# Nanobody substitutions at the interface with ubiquitin-related modifier 1

The target is ubiquitin-related modifier 1 from saccharomyceta.

Target sequence: MSKPVTVTLEFSGGLETVFNNIKSRKVTIPAPEDGKTLDMGYVVKYLADNLLKGNRDMFVLADKIRPGILVLINDADWELEGEEEYEPKDGDSLLFVSTLHGG

Starting nanobody, numbered sequentially: EVQLVESGGGLVQPGRSLTLSCAASGFTVSDYFMTWYRQAPGKQRELVAFIHGDDIYYADSVKGRFTISRDNAKNSIYLQMNSLRPEDTALYYCAALDTERGEPGGFVRYWGQGTQVTVSS

The two are predicted to dock like this:
């Protein structure tokens, strides 16, 4: 039986502009309907499909996190937690920061 | 060559303050995404604060106690740490993100060597 997870989402670096200008919100993410693992790969796709408003390219390319976005799980870079394979837990803080610098 | 040099660490009693400095060379701090991280013994490295343009972020564990700032004339960033607690004991790192040398939309990260902060009675 799949279980939803309740996390705090944080956005910065201008990324909040495609998430209703909300820098921080608590969200309950539903379990995947197909029985797949609720991991960060699913979370990223869920955010892009269900919470994002506006230019999708600011957050994902082909449903994968866009290069140049820092992803932090409880203030640790997600590289330290397994990236897309990390399985979020209730109470986790997920921070997404755009580091893009205009040329 | 890019260099980041942290300073200002030390041993202090709980409740006291310290100011950390990070002097940068090889790039201009106001053009870069600048961060403070820390790593306590036996723990993963964690973000403390960042500054980029007018965007400033603090981890929840330090909000209201720590202040990040930038001094463009000295090409430096600072971390003012007030009301220090034993759990703030860590090696503190300055880091810079260079988006010019990464893939389009990507970045390369540069690290300093760190400065030790120890908060103990």
């Amino acid at each position: 039986m799949s279980k939803p997870v309740t996390v705090t989402l944080e956005f910065s670096g201008g990324l909040e502009t495609v998430f209703n200008n909300i820098k921080s919100r608590k969200v309950t993410i539903p379990a995947p309907e197909d029985g797949k693992t609720l991991d960060m790969g699913y979370v990223v796709k869920y955010l892009a499909d269900n919470l994002l408003k506006g230019n999708r390219d600011m957050f994902v390319l082909a449903d994968k996190i866009r290069p140049g976005i820092l992803v932090l799980i409880n203030d640790a870079d997600w590289e330290l937690e397994g990236e897309e394979e990390y399985e979020p837990k209730d109470g986790d803080s997920l921070l997404f920061v755009s580091t893009l610098h205009g040329g | 060559e890019v260099q980041l040099v942290e300073s200002g660490g030390g041993l202090v009693q709980p409740g006291r303050s310290l100011t950390l400095s990070c002097a940068a060379s090889g790039f201009t701090v106001s053009d870069y995404f600048m961060t403070w991280y820390r790593q306590a013994p036996g723990k993963q490295r964690e973000l403390v604060a960042f500054i980029h343009g007018d965007d400033i972020y603090y981890a929840d564990s330090v909000k209201g106690r720590f202040t990040i700032s930038r001094d463009n004339a000295k090409n430096s960033i600072y971390l003012q740490m007030n009301s220090l607690r034993p759990e703030d004991t860590a090696l503190y790192y300055c880091a810079a993100l260079d988006t010019e040398r990464g893939e389009p939309g990507g970045f390369v990260r540069y690290w300093g060597q760190g400065t030790q902060v120890t908060v103990s009675s």

All structures and binding outcomes here are computed predictions, unsupported by affinity measurements.

## CDR3 and the acidic patch

The first mutant is G105R. Binder Gly105 makes a backbone hydrogen bond with target Gly68. The substitution is predicted to boost binding and becomes the baseline. Arg105 keeps that bond and adds salt bridges to target Glu83 and Glu84, so charge complementarity probably explains the gain.

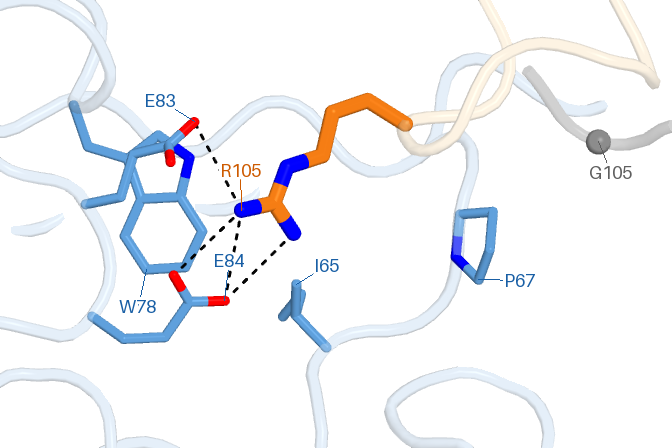
G105R near target Glu83 and Glu84, with the old side chain gray, the new one orange and target residues blue. In every panel, a dashed line is a polar contact in that particular model; only those that persist from model to model count as bonds in the text.

## CDR1, CDR2 and accompanying CDR3 positions

In F33L+H52Y, binder Phe33 initially rests against target Leu70, Val97 and Thr99, while His52 grazes target Thr99. Predicted binding is greatly reduced. No reliable pose emerges, leaving the cause unresolved.

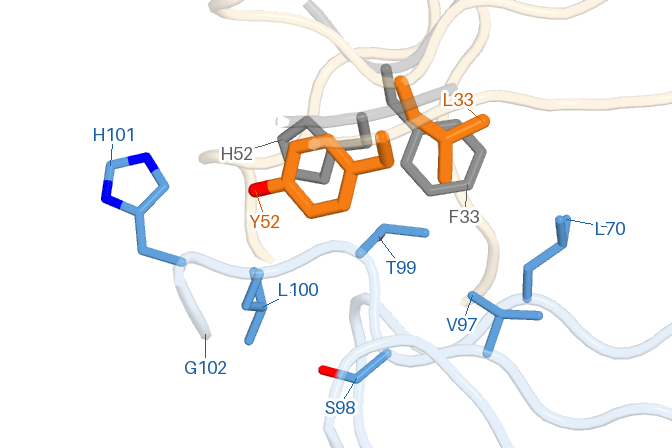
F33L+H52Y beside target Leu70, Val97 and Thr99.

H52Y alone replaces the histidine beside target Thr99. The modelled interaction gets much weaker. Tyr52 lies against target His101 in a shifted pose, which separates binder Phe33 from target Leu70 and binder Tyr37 from target Asp77. The larger ring seems poorly accommodated in this background.

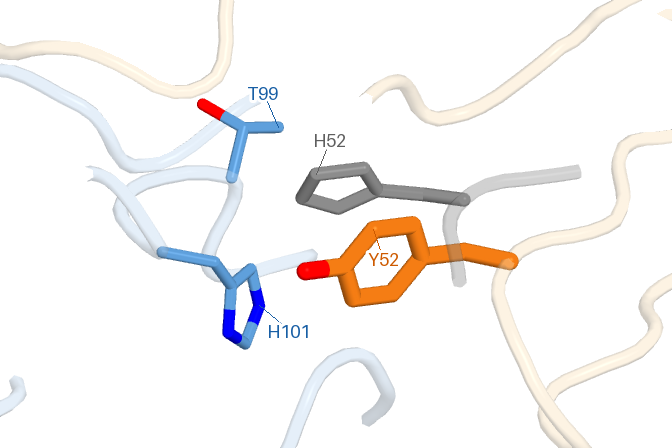
H52Y with target Thr99 and His101.

D55T+P104I alters binder residues that brush target Gly13 and Pro67, respectively. It underperforms severely in silico. The complex cannot be placed confidently, and those light contacts do not explain the loss.

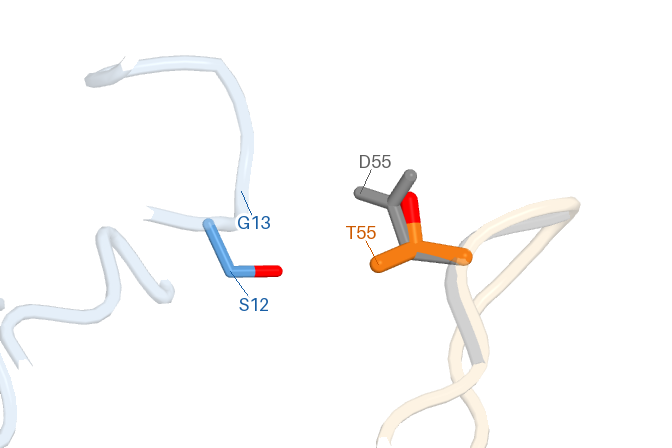
D55T overlaid on the baseline pose near target Ser12 and Gly13.

H52Y+R109A changes the histidine near target Thr99 and removes an arginine paired with target Asp77 and Glu79. Predicted binding falls sharply, with no dependable pose. Losing salt bridges may contribute, but H52Y alone is already costly here.

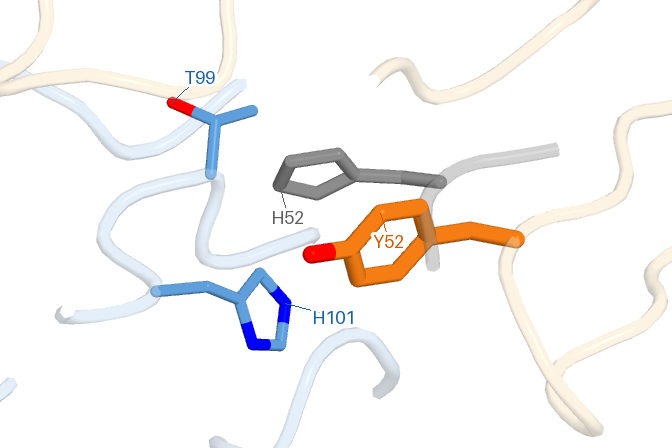
The H52Y site of H52Y+R109A, near target Thr99 and His101.

F33L+D98I shrinks the side chain facing target Leu70, Val97 and Thr99 and replaces binder Asp98, which has no stable target partner. The pair outperforms the baseline in silico and is carried forward with G105R. Leu33 touches the same residues lightly and Ile98 makes no lasting contact, while binder His52 settles against target Thr99 and binder Tyr57 bonds to target Asp75. Binder Glu46 also loses its like-charge approach to that aspartate. A subtle reseating may be responsible, though neither substitution can be credited alone.

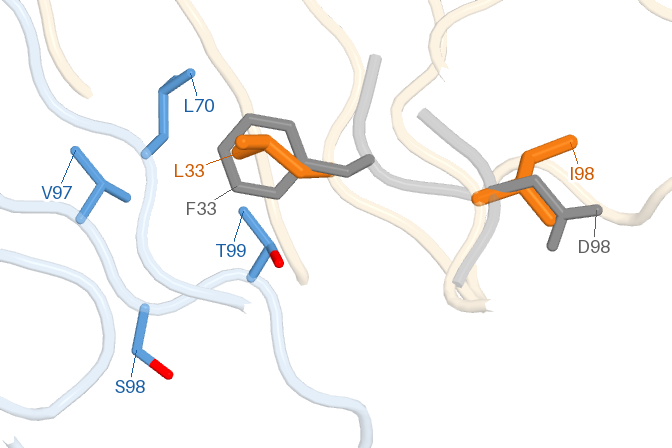
F33L+D98I with target Leu70, Val97 and Thr99.

## CDR3 beside target Pro67 and Gly68

R105E reverses the charge of a residue bonded to target Gly68 and Glu83. It is predicted to diminish binding greatly. Glu105 pairs with target Arg66 instead, and binder Tyr37 loses target Asp77. The acidic patch probably repels the glutamate, displacing the loop.

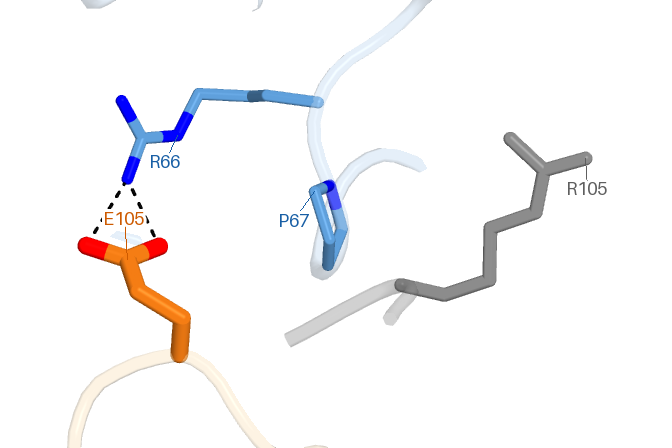
R105E near target Arg66 and Pro67.

G106A adds a methyl group where the binder skims target Pro67 and Gly68. The modelled interaction becomes far weaker. Ala106 has no stable contact, and binder Tyr37 and Asp55 lose hydrogen bonds to target Asp77 and Ser12, respectively. The loop may need a backbone shape that only glycine readily adopts.

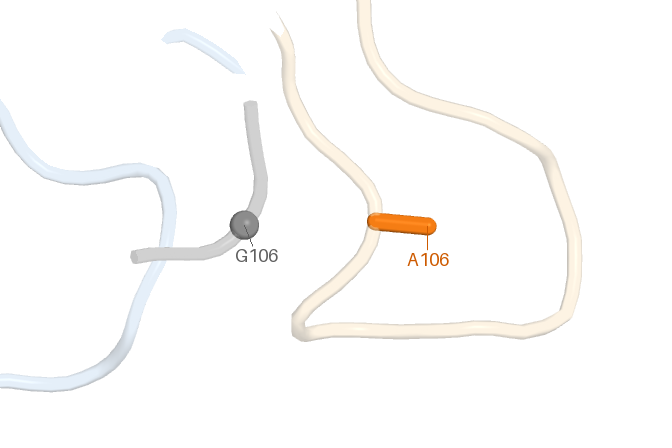
The G106A site in the binder.

## Contacts across the target's strands and loops

F50S+T99S trims binder Phe50, which covers target Val97, and binder Thr99, which meets target Thr99 and Leu100. Predicted binding is much reduced. Ser50 loses contact and Ser99 retains only a light touch, suggesting that too little nonpolar surface is buried.

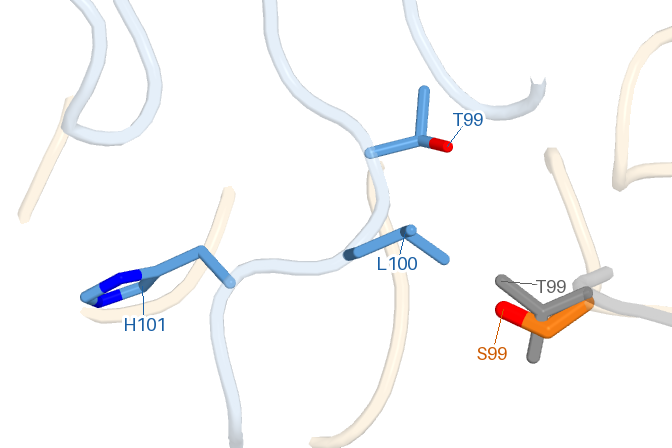
Binder T99S opposite target Thr99, Leu100 and His101.

In D55T+L97N, binder Asp55 starts out hydrogen-bonded to target Ser12 and Gly13, and binder Leu97 leans on target Leu70. Predicted binding is essentially unchanged, and the baseline stays. Both new residues make only glancing contacts. Gains elsewhere, including a salt bridge from binder Arg105 to target Asp77, may compensate.

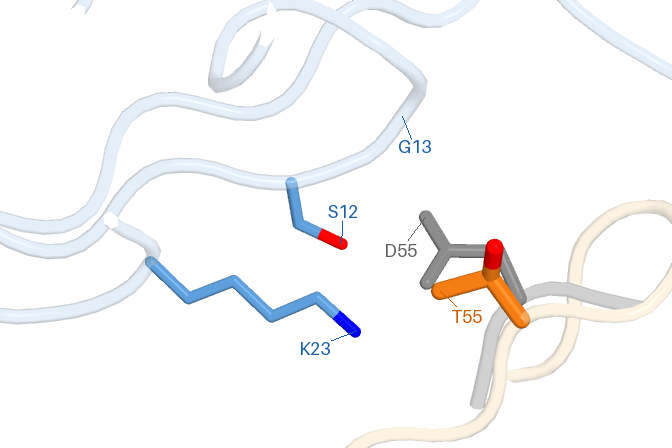
D55T near target Ser12, Gly13 and Lys23.

R105K+F107G replaces the arginine bonded to target Gly68 and Glu83, along with the ring lying over that glycine. This mutant falls far below the baseline in silico. Lys105 only grazes target Pro67 and Gly68, and Gly107 has no steady partner. Retaining positive charge appears insufficient, although the two effects cannot be separated.

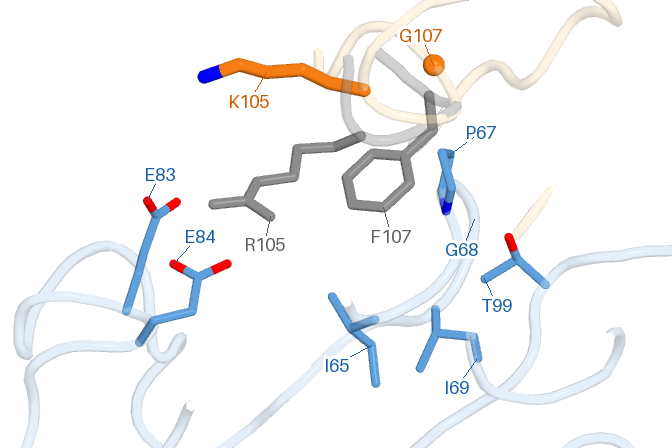
R105K+F107G with target Pro67, Gly68 and Glu83.

Y57D+P104M affects binder Tyr57, which bonds to target Glu10 and Asp75 and covers target Leu95, and binder Pro104, which brushes target Pro67. The modelled interaction weakens drastically, and no trustworthy pose results. An aspartate between two target carboxylates is plausibly repelled, and losing proline may also disturb CDR3.

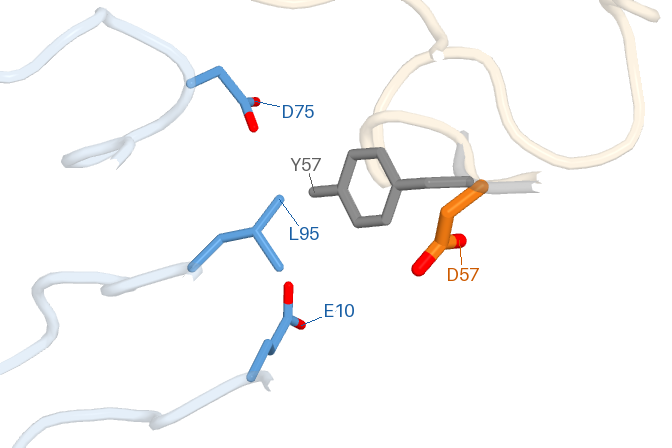
Y57D among target Glu10, Asp75 and Leu95.

H52R lengthens the side chain resting on target Thr99. Predicted binding stays about level, so the substitution is not retained. Arg52 bonds to the backbone of target Gly13, Ser98, Thr99 and Leu100, while binder Thr99 loses target Leu100. That loss and the cost of desolvating arginine may offset the new bonds.

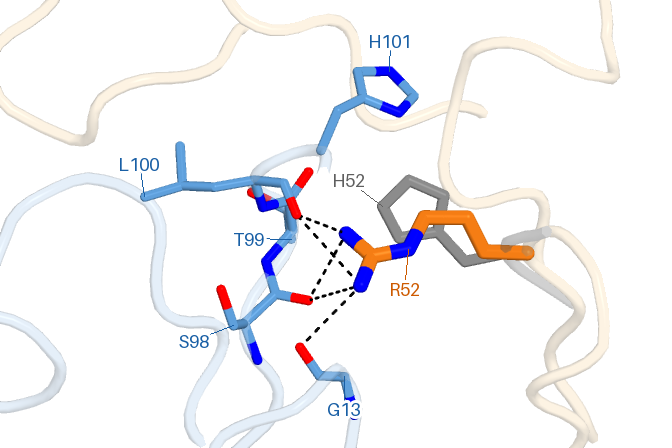
H52R beside target Gly13, Ser98, Thr99 and Leu100.

## CDR3 and CDR2 along the target's loops

G106E puts an acidic side chain where glycine lightly meets target Pro67 and Gly68. It is predicted to diminish binding severely. Glu106 finds no stable partner, and binder Tyr37 no longer nestles against target Asp77. Because alanine fares similarly, loss of glycine is a likelier cause than charge.

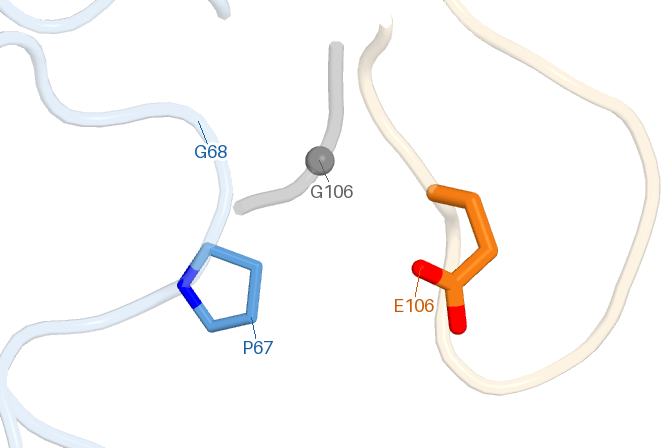
G106E near target Pro67 and Gly68.

L97Q+R105L exchanges the leucine against target Leu70 and the arginine bonded to target Gly68 and Glu83. The pair underperforms in silico. Gln97 keeps the packing and adds a hydrogen bond to target Thr99, whereas Leu105 gives up both bonds and lies against target Leu61. These contacts point to position 105 without proving it responsible.

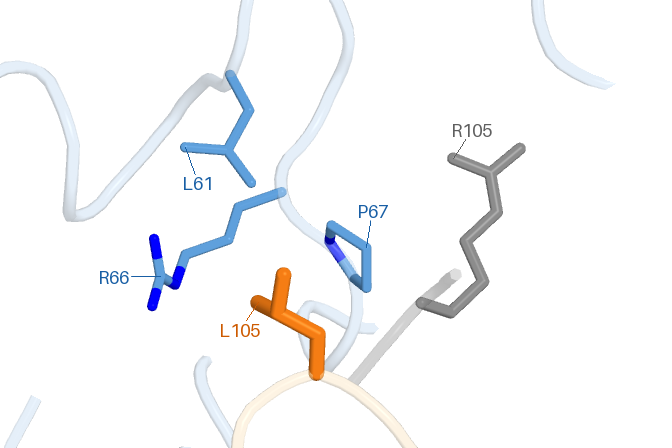
R105L with target Leu61, Arg66 and Pro67.

H52Y+E100D changes the histidine against target Thr99 and shortens binder Glu100, which lacks a stable target contact. Predicted binding is improved, and both substitutions are kept. Tyr52 fits against target Gly13 and Thr99 and bonds to the latter's backbone, while Asp100 still has no steady partner. This mutant differs from the much weaker-modelled F33L+H52Y only by D98I and E100D, so CDR3 may indirectly determine whether tyrosine fits.

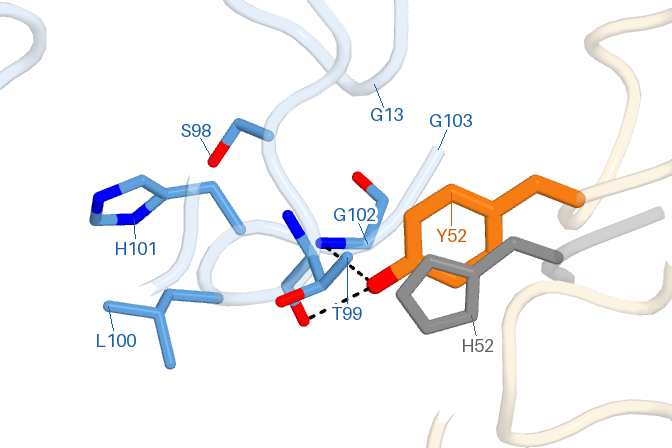
H52Y near target Gly13, Thr99 and His101.

## The whole interface

The best design overall is F33L+H52Y+D98I+E100D+G105R. Its interface is confidently modelled, and its predicted binding is far better than that of the starting nanobody.

Final sequence: EVQLVESGGGLVQPGRSLTLSCAASGFTVSDYLMTWYRQAPGKQRELVAFIYGDDIYYADSVKGRFTISRDNAKNSIYLQMNSLRPEDTALYYCAALITDRGEPRGFVRYWGQGTQVTVSS

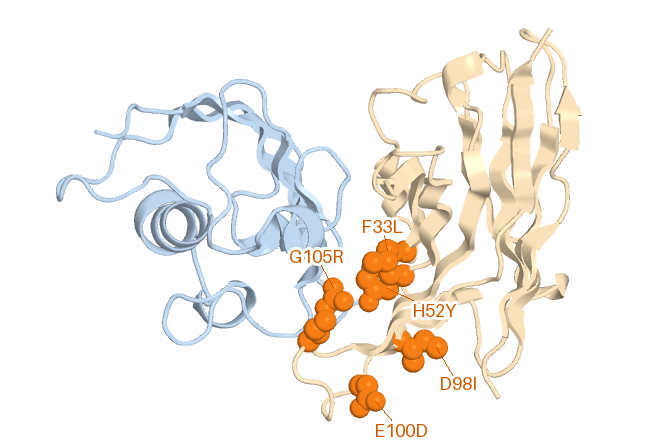
The final complex, with the target pale blue, the binder pale orange and the substituted side chains as orange spheres.

The predictions favor a hydrophobic center, with binder Leu33, Leu47, Phe50, Tyr57 and Leu97 covering target Leu70, Leu72, Leu95 and Val97. Around it, acidic target residues suit hydrogen-bond donors and positive charges. Binder Tyr37 and Arg109 engage target Asp77, and binder Tyr57 engages target Asp75. Binder Arg105 holds the backbone of target Gly68 while reaching a glutamate, target Glu79 in the final model. Beside target Thr99, tyrosine is favored at binder position 52 only in the background containing Ile98 and Asp100.

The predictions argue most directly against replacing binder Gly106 or making position 105 acidic. Paired substitutions also caution, less conclusively, against shrinking binder Phe50, Thr99 or Phe107, placing an acid at position 57, or replacing Pro104.